User: The target is 3-isopropylmalate dehydratase from Lutibacter: MVKFNKILSTAVPLPIENITTNQIIPAQFLKTSTREGLEKKLFKDWRYHNDGSVNDDFILNKDAYFGKILITGNNFGCGKNHKNAIWAIHDYGFRVVISSSFNNNFKYNSLNNNILPAQISKGFLQTLLKITTSDPKSLILVDFEEQIVTLKDTNQSEKFEIN
The starting nanobody, numbered sequentially along its chain, is: QVQLVESGGGLVQPRGSLRLSCAASGFTFSNYWMSWYRQAPGKEREMVSTISSGGSTTNYSDSVKGRFTISRDNAKNTVYLHMNSLKPEDTAVYYCNALGVAPFPWGQGTQVTVSS

The two are predicted to dock like this:
Amino acid sequence: MVKFNKILSTAVPLPIENITTNQIIPAQFLKTSTREGLEKKLFKDWRYHNDGSVNDDFILNKDAYFGKILITGNNFGCGKNHKNAIWAIHDYGFRVVISSSFNNNFKYNSLNNNILPAQISKGFLQTLLKITTSDPKSLILVDFEEQIVTLKDTNQSEKFEIN
Amino acid sequence: QVQLVESGGGLVQPRGSLRLSCAASGFTFSNYWMSWYRQAPGKEREMVSTISSGGSTTNYSDSVKGRFTISRDNAKNTVYLHMNSLKPEDTAVYYCNALGVAPFPWGQGTQVTVSS
Repeated sequence: MVKFNKILSTAVPLPIENITTNQIIPAQFLKTSTREGLEKKLFKDWRYHNDGSVNDDFILNKDAYFGKILITGNNFGCGKNHKNAIWAIHDYGFRVVISSSFNNNFKYNSLNNNILPAQISKGFLQTLLKITTSDPKSLILVDFEEQIVTLKDTNQSEKFEIN
Repeated sequence: QVQLVESGGGLVQPRGSLRLSCAASGFTFSNYWMSWYRQAPGKEREMVSTISSGGSTTNYSDSVKGRFTISRDNAKNTVYLHMNSLKPEDTAVYYCNALGVAPFPWGQGTQVTVSS
């Protein structure tokens, strides 16, 4: 379970539907027993070009986008072999993933590995993705105990599910 | 292979209109928020407009707000930019790509020239 009652942070918007575990980390790392270094593999095929150079167009490589919260499209974490992908997410520095839906095994493994899978409505998700993309300094409050996500600039809030 | 092919540019008078198209292939287009970018000579590429994967949410830069309209057709894997009330400062090569995501190779772009 996550140790914090509340997180107030900026967020990284990744507006892609149906992100698979193979996209979260390359398939060769999904079943390794070694946790150390997995954070360097997080979204590796998107963060780096084939020649190993940094892809400056990818949002994690942009200095303006940072924080403990990852906001994605629907159905995040689809596919198989979730534990190592979640370790990569956690050890990179994320603590919350916000989506409108999650793969069930991703949810289970996230909760057991200190990542909060906060499920909100599609409408609020679209609002969060729009605002955080255009203003990366926007602050989001995630209250774990009350299960509320609040966009601080507007005070819009919504209960989230974790099932 | 991911491909992004821009078209519809041309020479236009001030206050004129153009419709740009971007044909996408090699990926699941409907999964991605899409953006139009532009690059004027000697300047960095800048984002002009963004549309959500389903088409319901849009953003515009301040310089084009109220003049440009972004749309998409997921059945045709195409994103559009309807440009109205064109100004000389809109002169640039226009590109499409996925917003903040994946190393999709840039297309050749389509040149828009607004006569002064």

Reply: All structures and changes in binding discussed here are computed predictions, unconfirmed by measurement.

User: What do N59D and L99Y do? The binder's Asn59, in CDR2, rests against target Lys130, and Leu99, in CDR3, against Pro15 and Thr133.

Reply: Predicted affinity increases, making this candidate the incumbent. Asp59 forms a salt bridge with Lys130, Tyr99 keeps only the Thr133 contact, and binder Val101 gains contact with target Ile59. The charge pairing plausibly helps, but neither substitution is isolated.

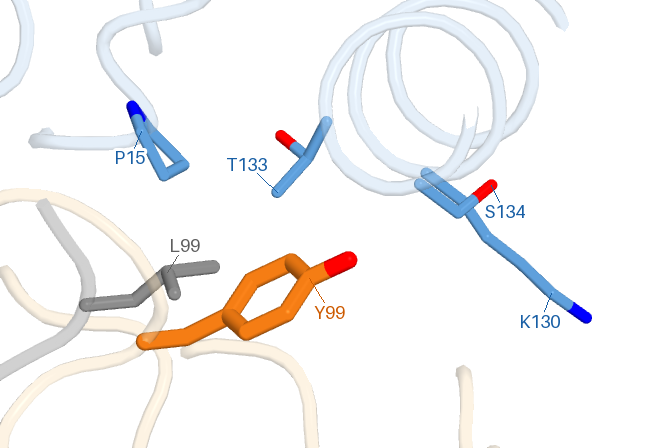
L99Y near target Pro15, Lys130 and Thr133, with the old side chain gray, the new one orange and target residues blue. Each close-up shows one of several predicted models, with close polar atoms joined by dashes; the text counts only contacts that most of the models share.

User: What about T57A with Y99D? Thr57, in CDR2, hydrogen-bonds to target Gln126, and Tyr99 touches Thr133.

Reply: The candidate ranks far lower, with no reliable binding pose. Alanine lacks the hydroxyl, and aspartate puts charge at a largely nonpolar spot; either could be responsible.

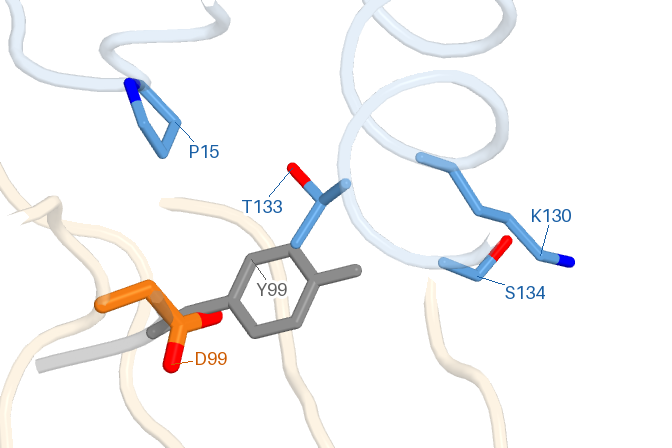
Y99D overlaid on the earlier pose, near target Pro15 and Thr133.

User: And N31S, Y32F and D59N? In CDR1, Asn31 hydrogen-bonds to target Glu17 and Asn18, while Tyr32 lies against Ile16. Asp59 pairs with Lys130.

Reply: Predicted affinity decreases sharply, and the binder cannot be placed confidently. An amide, a hydroxyl and a charge disappear together, so the cause is unclear.

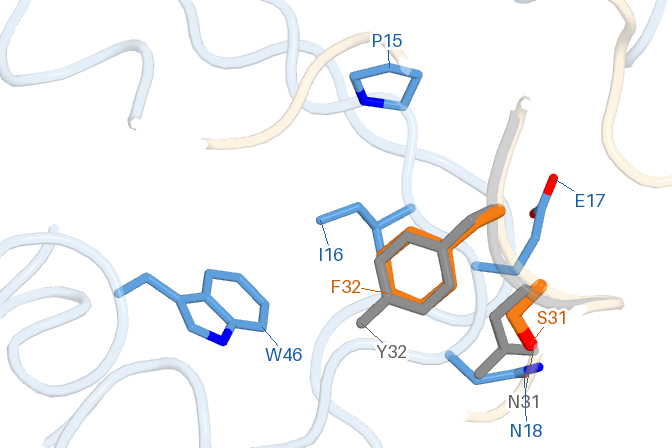
N31S and Y32F overlaid on the earlier pose, near target Ile16, Glu17 and Asn18.

User: How does N31S fare alone, at that contact with Glu17 and Asn18?

Reply: It also ranks far lower, without a dependable pose. Serine is probably too short to reproduce the amide's hydrogen bonds.

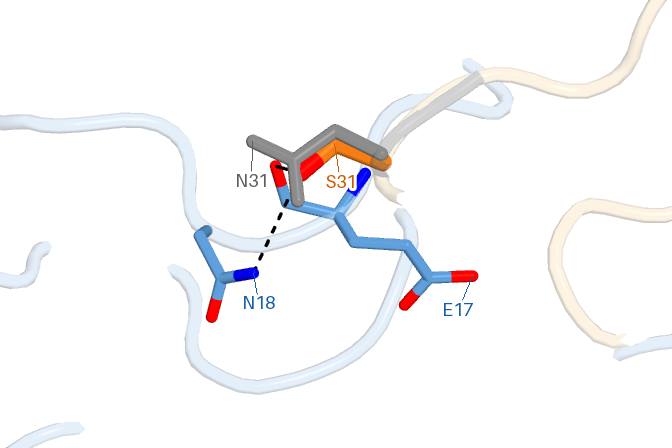
N31S beside target Glu17 and Asn18.

User: What happens with Y99L, G100F and A102P in CDR3? Tyr99 touches target Thr133, Gly100 only grazes Asp57, Ile59 and Lys62, and Ala102 has no consistent partner.

Reply: This candidate outperforms the incumbent in silico and replaces it. Leu99 regains Pro15, Phe100 nestles among Pro13, Pro15, Ile59, Tyr65 and Thr133, and Pro102 meets Trp46, although binder Val101 loses Leu14 and Ile59. The ring probably fills a hydrophobic patch and proline may stiffen the loop, but their contributions cannot be separated.

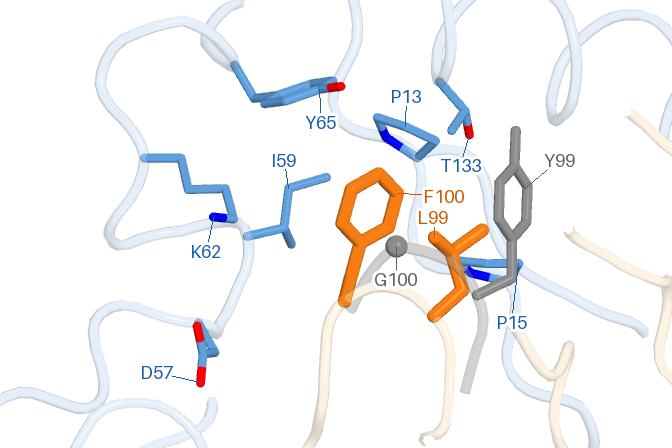
G100F and Y99L among target Pro13, Pro15, Ile59, Tyr65 and Thr133.

User: How about S53R and L99V? Ser53, in CDR2, hydrogen-bonds to target Glu17, and Leu99 contacts Pro15 and Thr133.

Reply: Predicted affinity decreases greatly, and the binder docks differently. Arg53 now forms a salt bridge with Asp45 and hydrogen bonds to Asn50 and the backbones of Asp45 and Tyr48, while Val99 meets Trp46. Arginine may be too bulky for the original site, or valine too short.

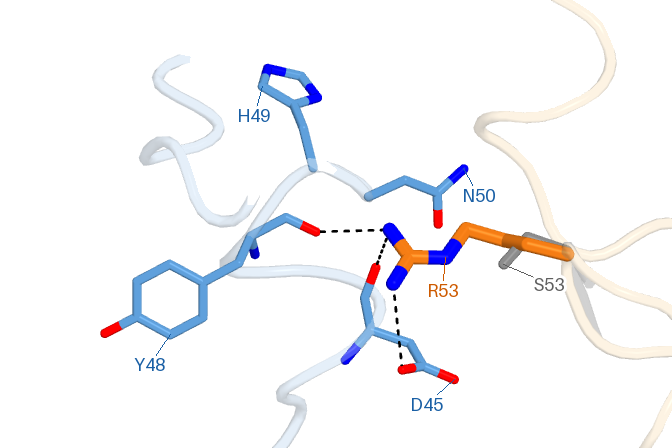
S53R near target Asp45, Tyr48 and Asn50, with the earlier binder overlaid on the variant's pose.

User: What of S30N and T57I? Ser30, in CDR1, skims target Glu17, and Thr57 leans on Lys130.

Reply: The pair ranks lower. Asn30 stays peripheral, and Ile57 touches both Gln126 and Lys130. These polar neighbors may prefer threonine's hydroxyl, though the contacts do not settle it.

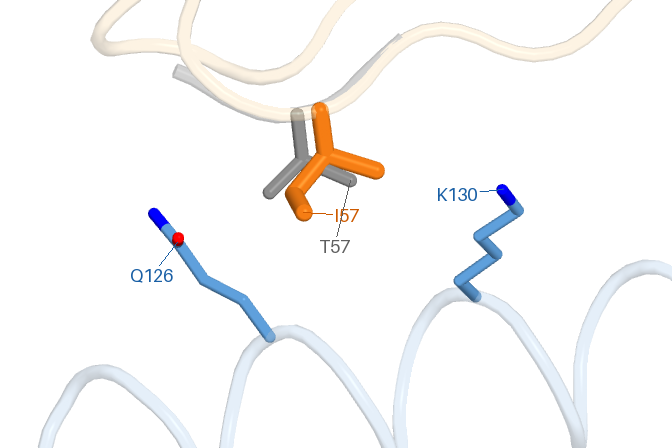
T57I beside target Gln126 and Lys130.

User: And N31T, T57S and T58E? Asn31 bonds to target Glu17 and Asn18, Thr57 touches Lys130, and Thr58 hydrogen-bonds to that lysine through its backbone.

Reply: The candidate underperforms badly in silico and yields no trustworthy pose. Losing the Asn31 amide again is a likely cause, though the CDR2 substitutions may contribute.

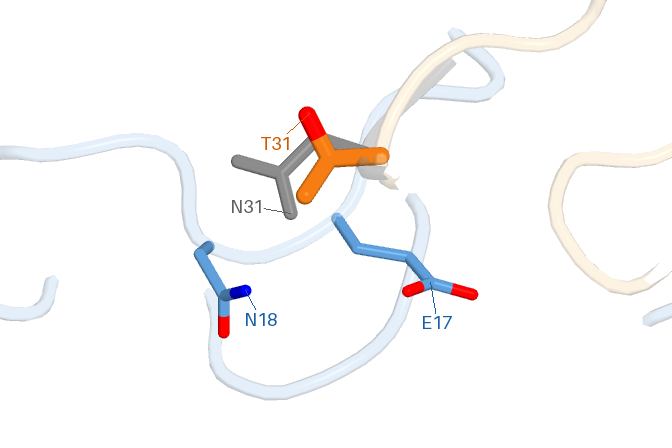
N31T beside target Glu17 and Asn18.

User: What about S53R with P102V? Ser53 bonds to target Glu17, and Pro102 sits against Trp46.

Reply: It ranks far lower, and its placement is uncertain. Arginine could in principle pair with Glu17, but may not fit where serine does. Valine also gives up proline's rigidity.

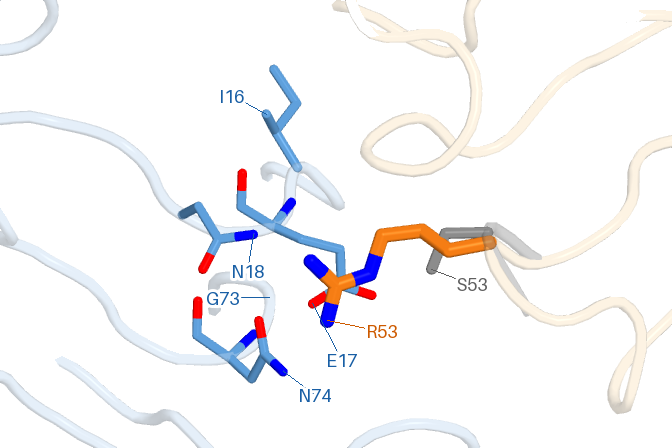
S53R overlaid on the earlier pose, near target Ile16, Glu17 and Asn18.

User: How do S53D, P102Y and P103E fare? Ser53 bonds to target Glu17, and both prolines contact Trp46.

Reply: Predicted affinity decreases steeply, and no convincing pose emerges. Aspartate may repel Glu17, and removing both prolines may loosen CDR3.

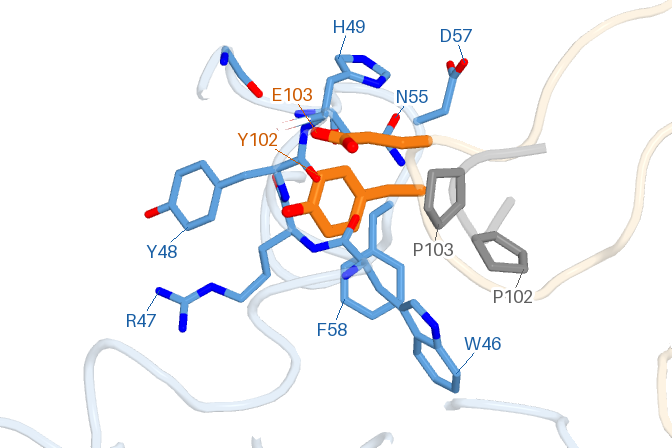
P102Y and P103E overlaid on the earlier pose, near target Trp46, His49 and Asp57.

User: What does G54D do? Gly54, in CDR2, makes no lasting contact with the target.

Reply: The candidate ranks higher and becomes the incumbent. Asp54 forms a salt bridge with target Lys122. With no other substitution present, this added charge pair is the likely reason.

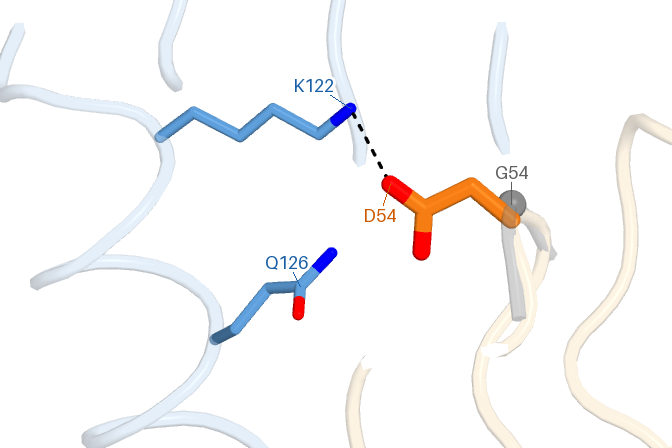
G54D near target Lys122 and Gln126.

User: And V101W? Val101, in CDR3, only brushes target Phe58.

Reply: It underperforms by a wide margin in silico. Trp101 lies against target Asp57, which is probably a poor partner for a bulky, mostly nonpolar ring.

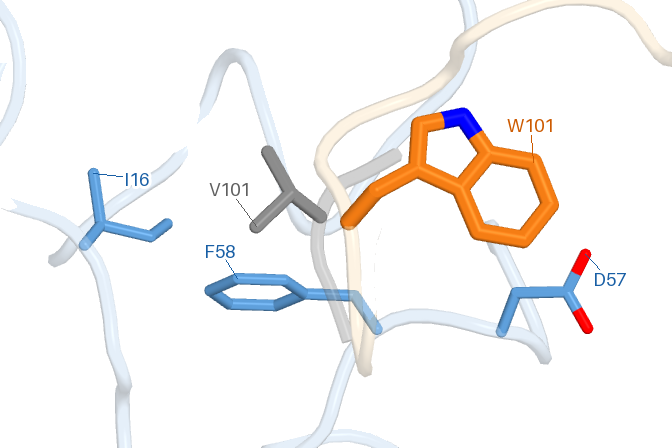
V101W near target Ile16, Asp57 and Phe58.

User: What about S56G and L99M? Ser56, in CDR2, hydrogen-bonds to target Gln126, and Leu99 touches Pro15 and Thr133.

Reply: Predicted affinity decreases. Gly56 hardly reaches Gln126, although binder Asp54 picks up a hydrogen bond to it, and Met99 keeps leucine's partners. The missing hydroxyl or the added flexibility at either position could explain the loss.

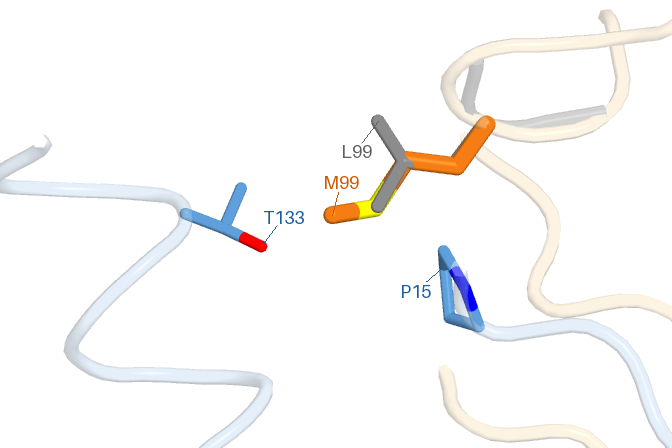
L99M beside target Pro15 and Thr133.

User: How does N31S behave in the present incumbent, where Asn31 still bonds to target Glu17 and Asn18?

Reply: It ranks lower, though this time a pose holds. Ser31 keeps the backbone-to-backbone hydrogen bond and packing with Glu17, but loses the other bond to Glu17 and the one to Asn18. That supports a role for the amide side chain.

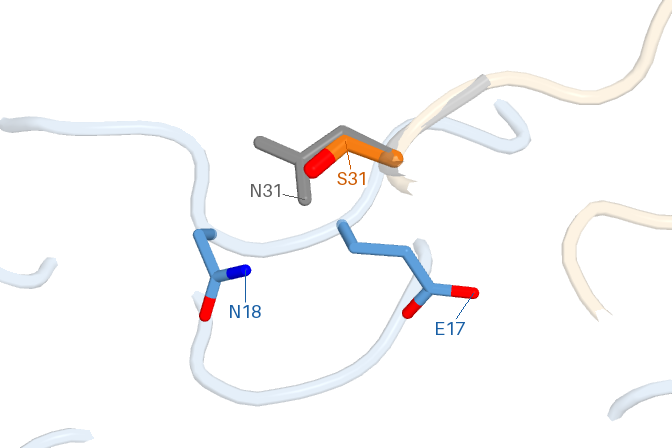
N31S next to target Glu17 and Asn18.

User: What happens with V101T, where valine just grazes target Phe58?

Reply: Predicted affinity increases greatly, and this candidate takes over as incumbent. The Thr101 backbone hydrogen-bonds to target Asn55 and to the backbone of Asp57. Threonine is about valine's size but more polar, which may let the loop settle against this polar stretch; the new bonds do not involve its hydroxyl.

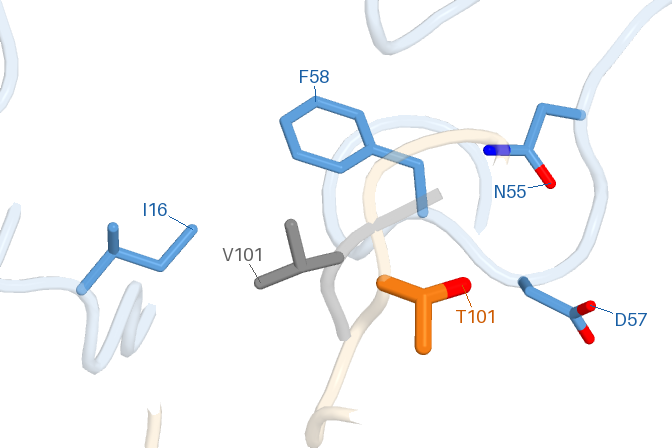
V101T near target Asn55, Asp57 and Phe58.

User: And D54Q with F100L? Asp54 pairs with target Lys122, while Phe100 contacts Pro13, Pro15, Ile59, Lys62, Tyr65 and Thr133.

Reply: The candidate ranks far lower and has no well-defined pose. Glutamine cannot form the salt bridge, and leucine probably covers less of the hydrophobic patch; either may matter.

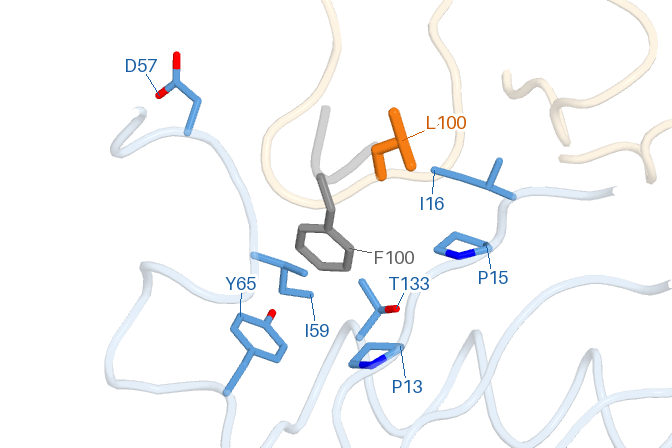
F100L among target Pro13, Pro15, Ile59, Tyr65 and Thr133.

User: What does F100I do alone, at that same patch?

Reply: Predicted affinity decreases sharply, leaving no credible pose. Hydrophobicity alone seems insufficient here: branched isoleucine probably cannot fit the surface as the flat ring does.

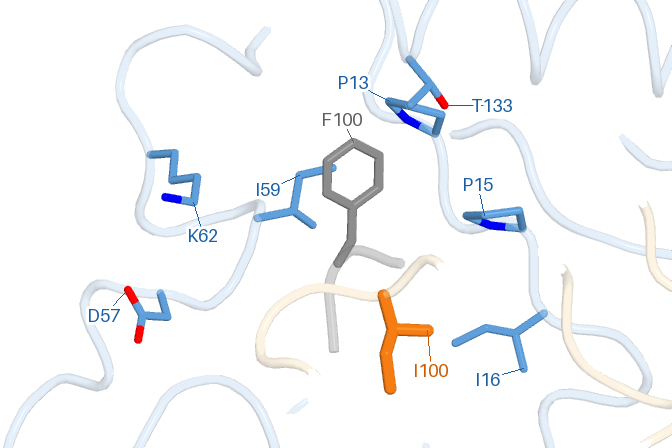
F100I among target Pro13, Pro15, Ile59, Lys62 and Thr133.

User: Which design comes out best overall?

Reply: The incumbent carrying G54D, N59D, G100F, V101T and A102P ranks far higher than the start, with a confidently predicted interface. Its sequence is: QVQLVESGGGLVQPRGSLRLSCAASGFTFSNYWMSWYRQAPGKEREMVSTISSDGSTTDYSDSVKGRFTISRDNAKNTVYLHMNSLKPEDTAVYYCNALFTPPFPWGQGTQVTVSS

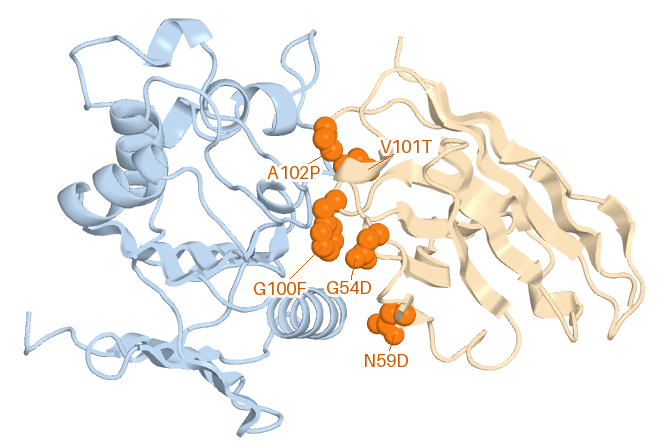
The whole final complex, with the target pale blue, the binder pale orange and side chains that differ from the start as orange spheres.

User: What does this target want from a binder?

Reply: In CDR3, the predictions favor an aromatic Phe100 on the patch around target Pro13, Pro15, Ile59 and Tyr65, followed by a small, polar Thr101 near Asn55 and Asp57. Leu99 against Pro15 and prolines 102 and 103 against Trp46 accompany them, though these are never varied alone.

In CDR1, they favor the Asn31 amide at target Glu17 and Asn18. The binder's Trp33, against Pro15 and Leu129, and framework Trp106, at Asp57, also contribute contacts but go untested.

In CDR2, they favor an acidic Asp54 facing target Lys122. Small hydroxyl side chains appear to suit Ser53 at Glu17, and Ser56 and Thr57 at Gln126. The case for Asp59 is weaker, since it ends up touching Lys130 without the salt bridge.

The clearest things to avoid are serine at 31, isoleucine at 100 and tryptophan at 101. Charged residues at 53 or 99 and replacement of the prolines also look unfavorable, but only on the evidence of combined substitutions.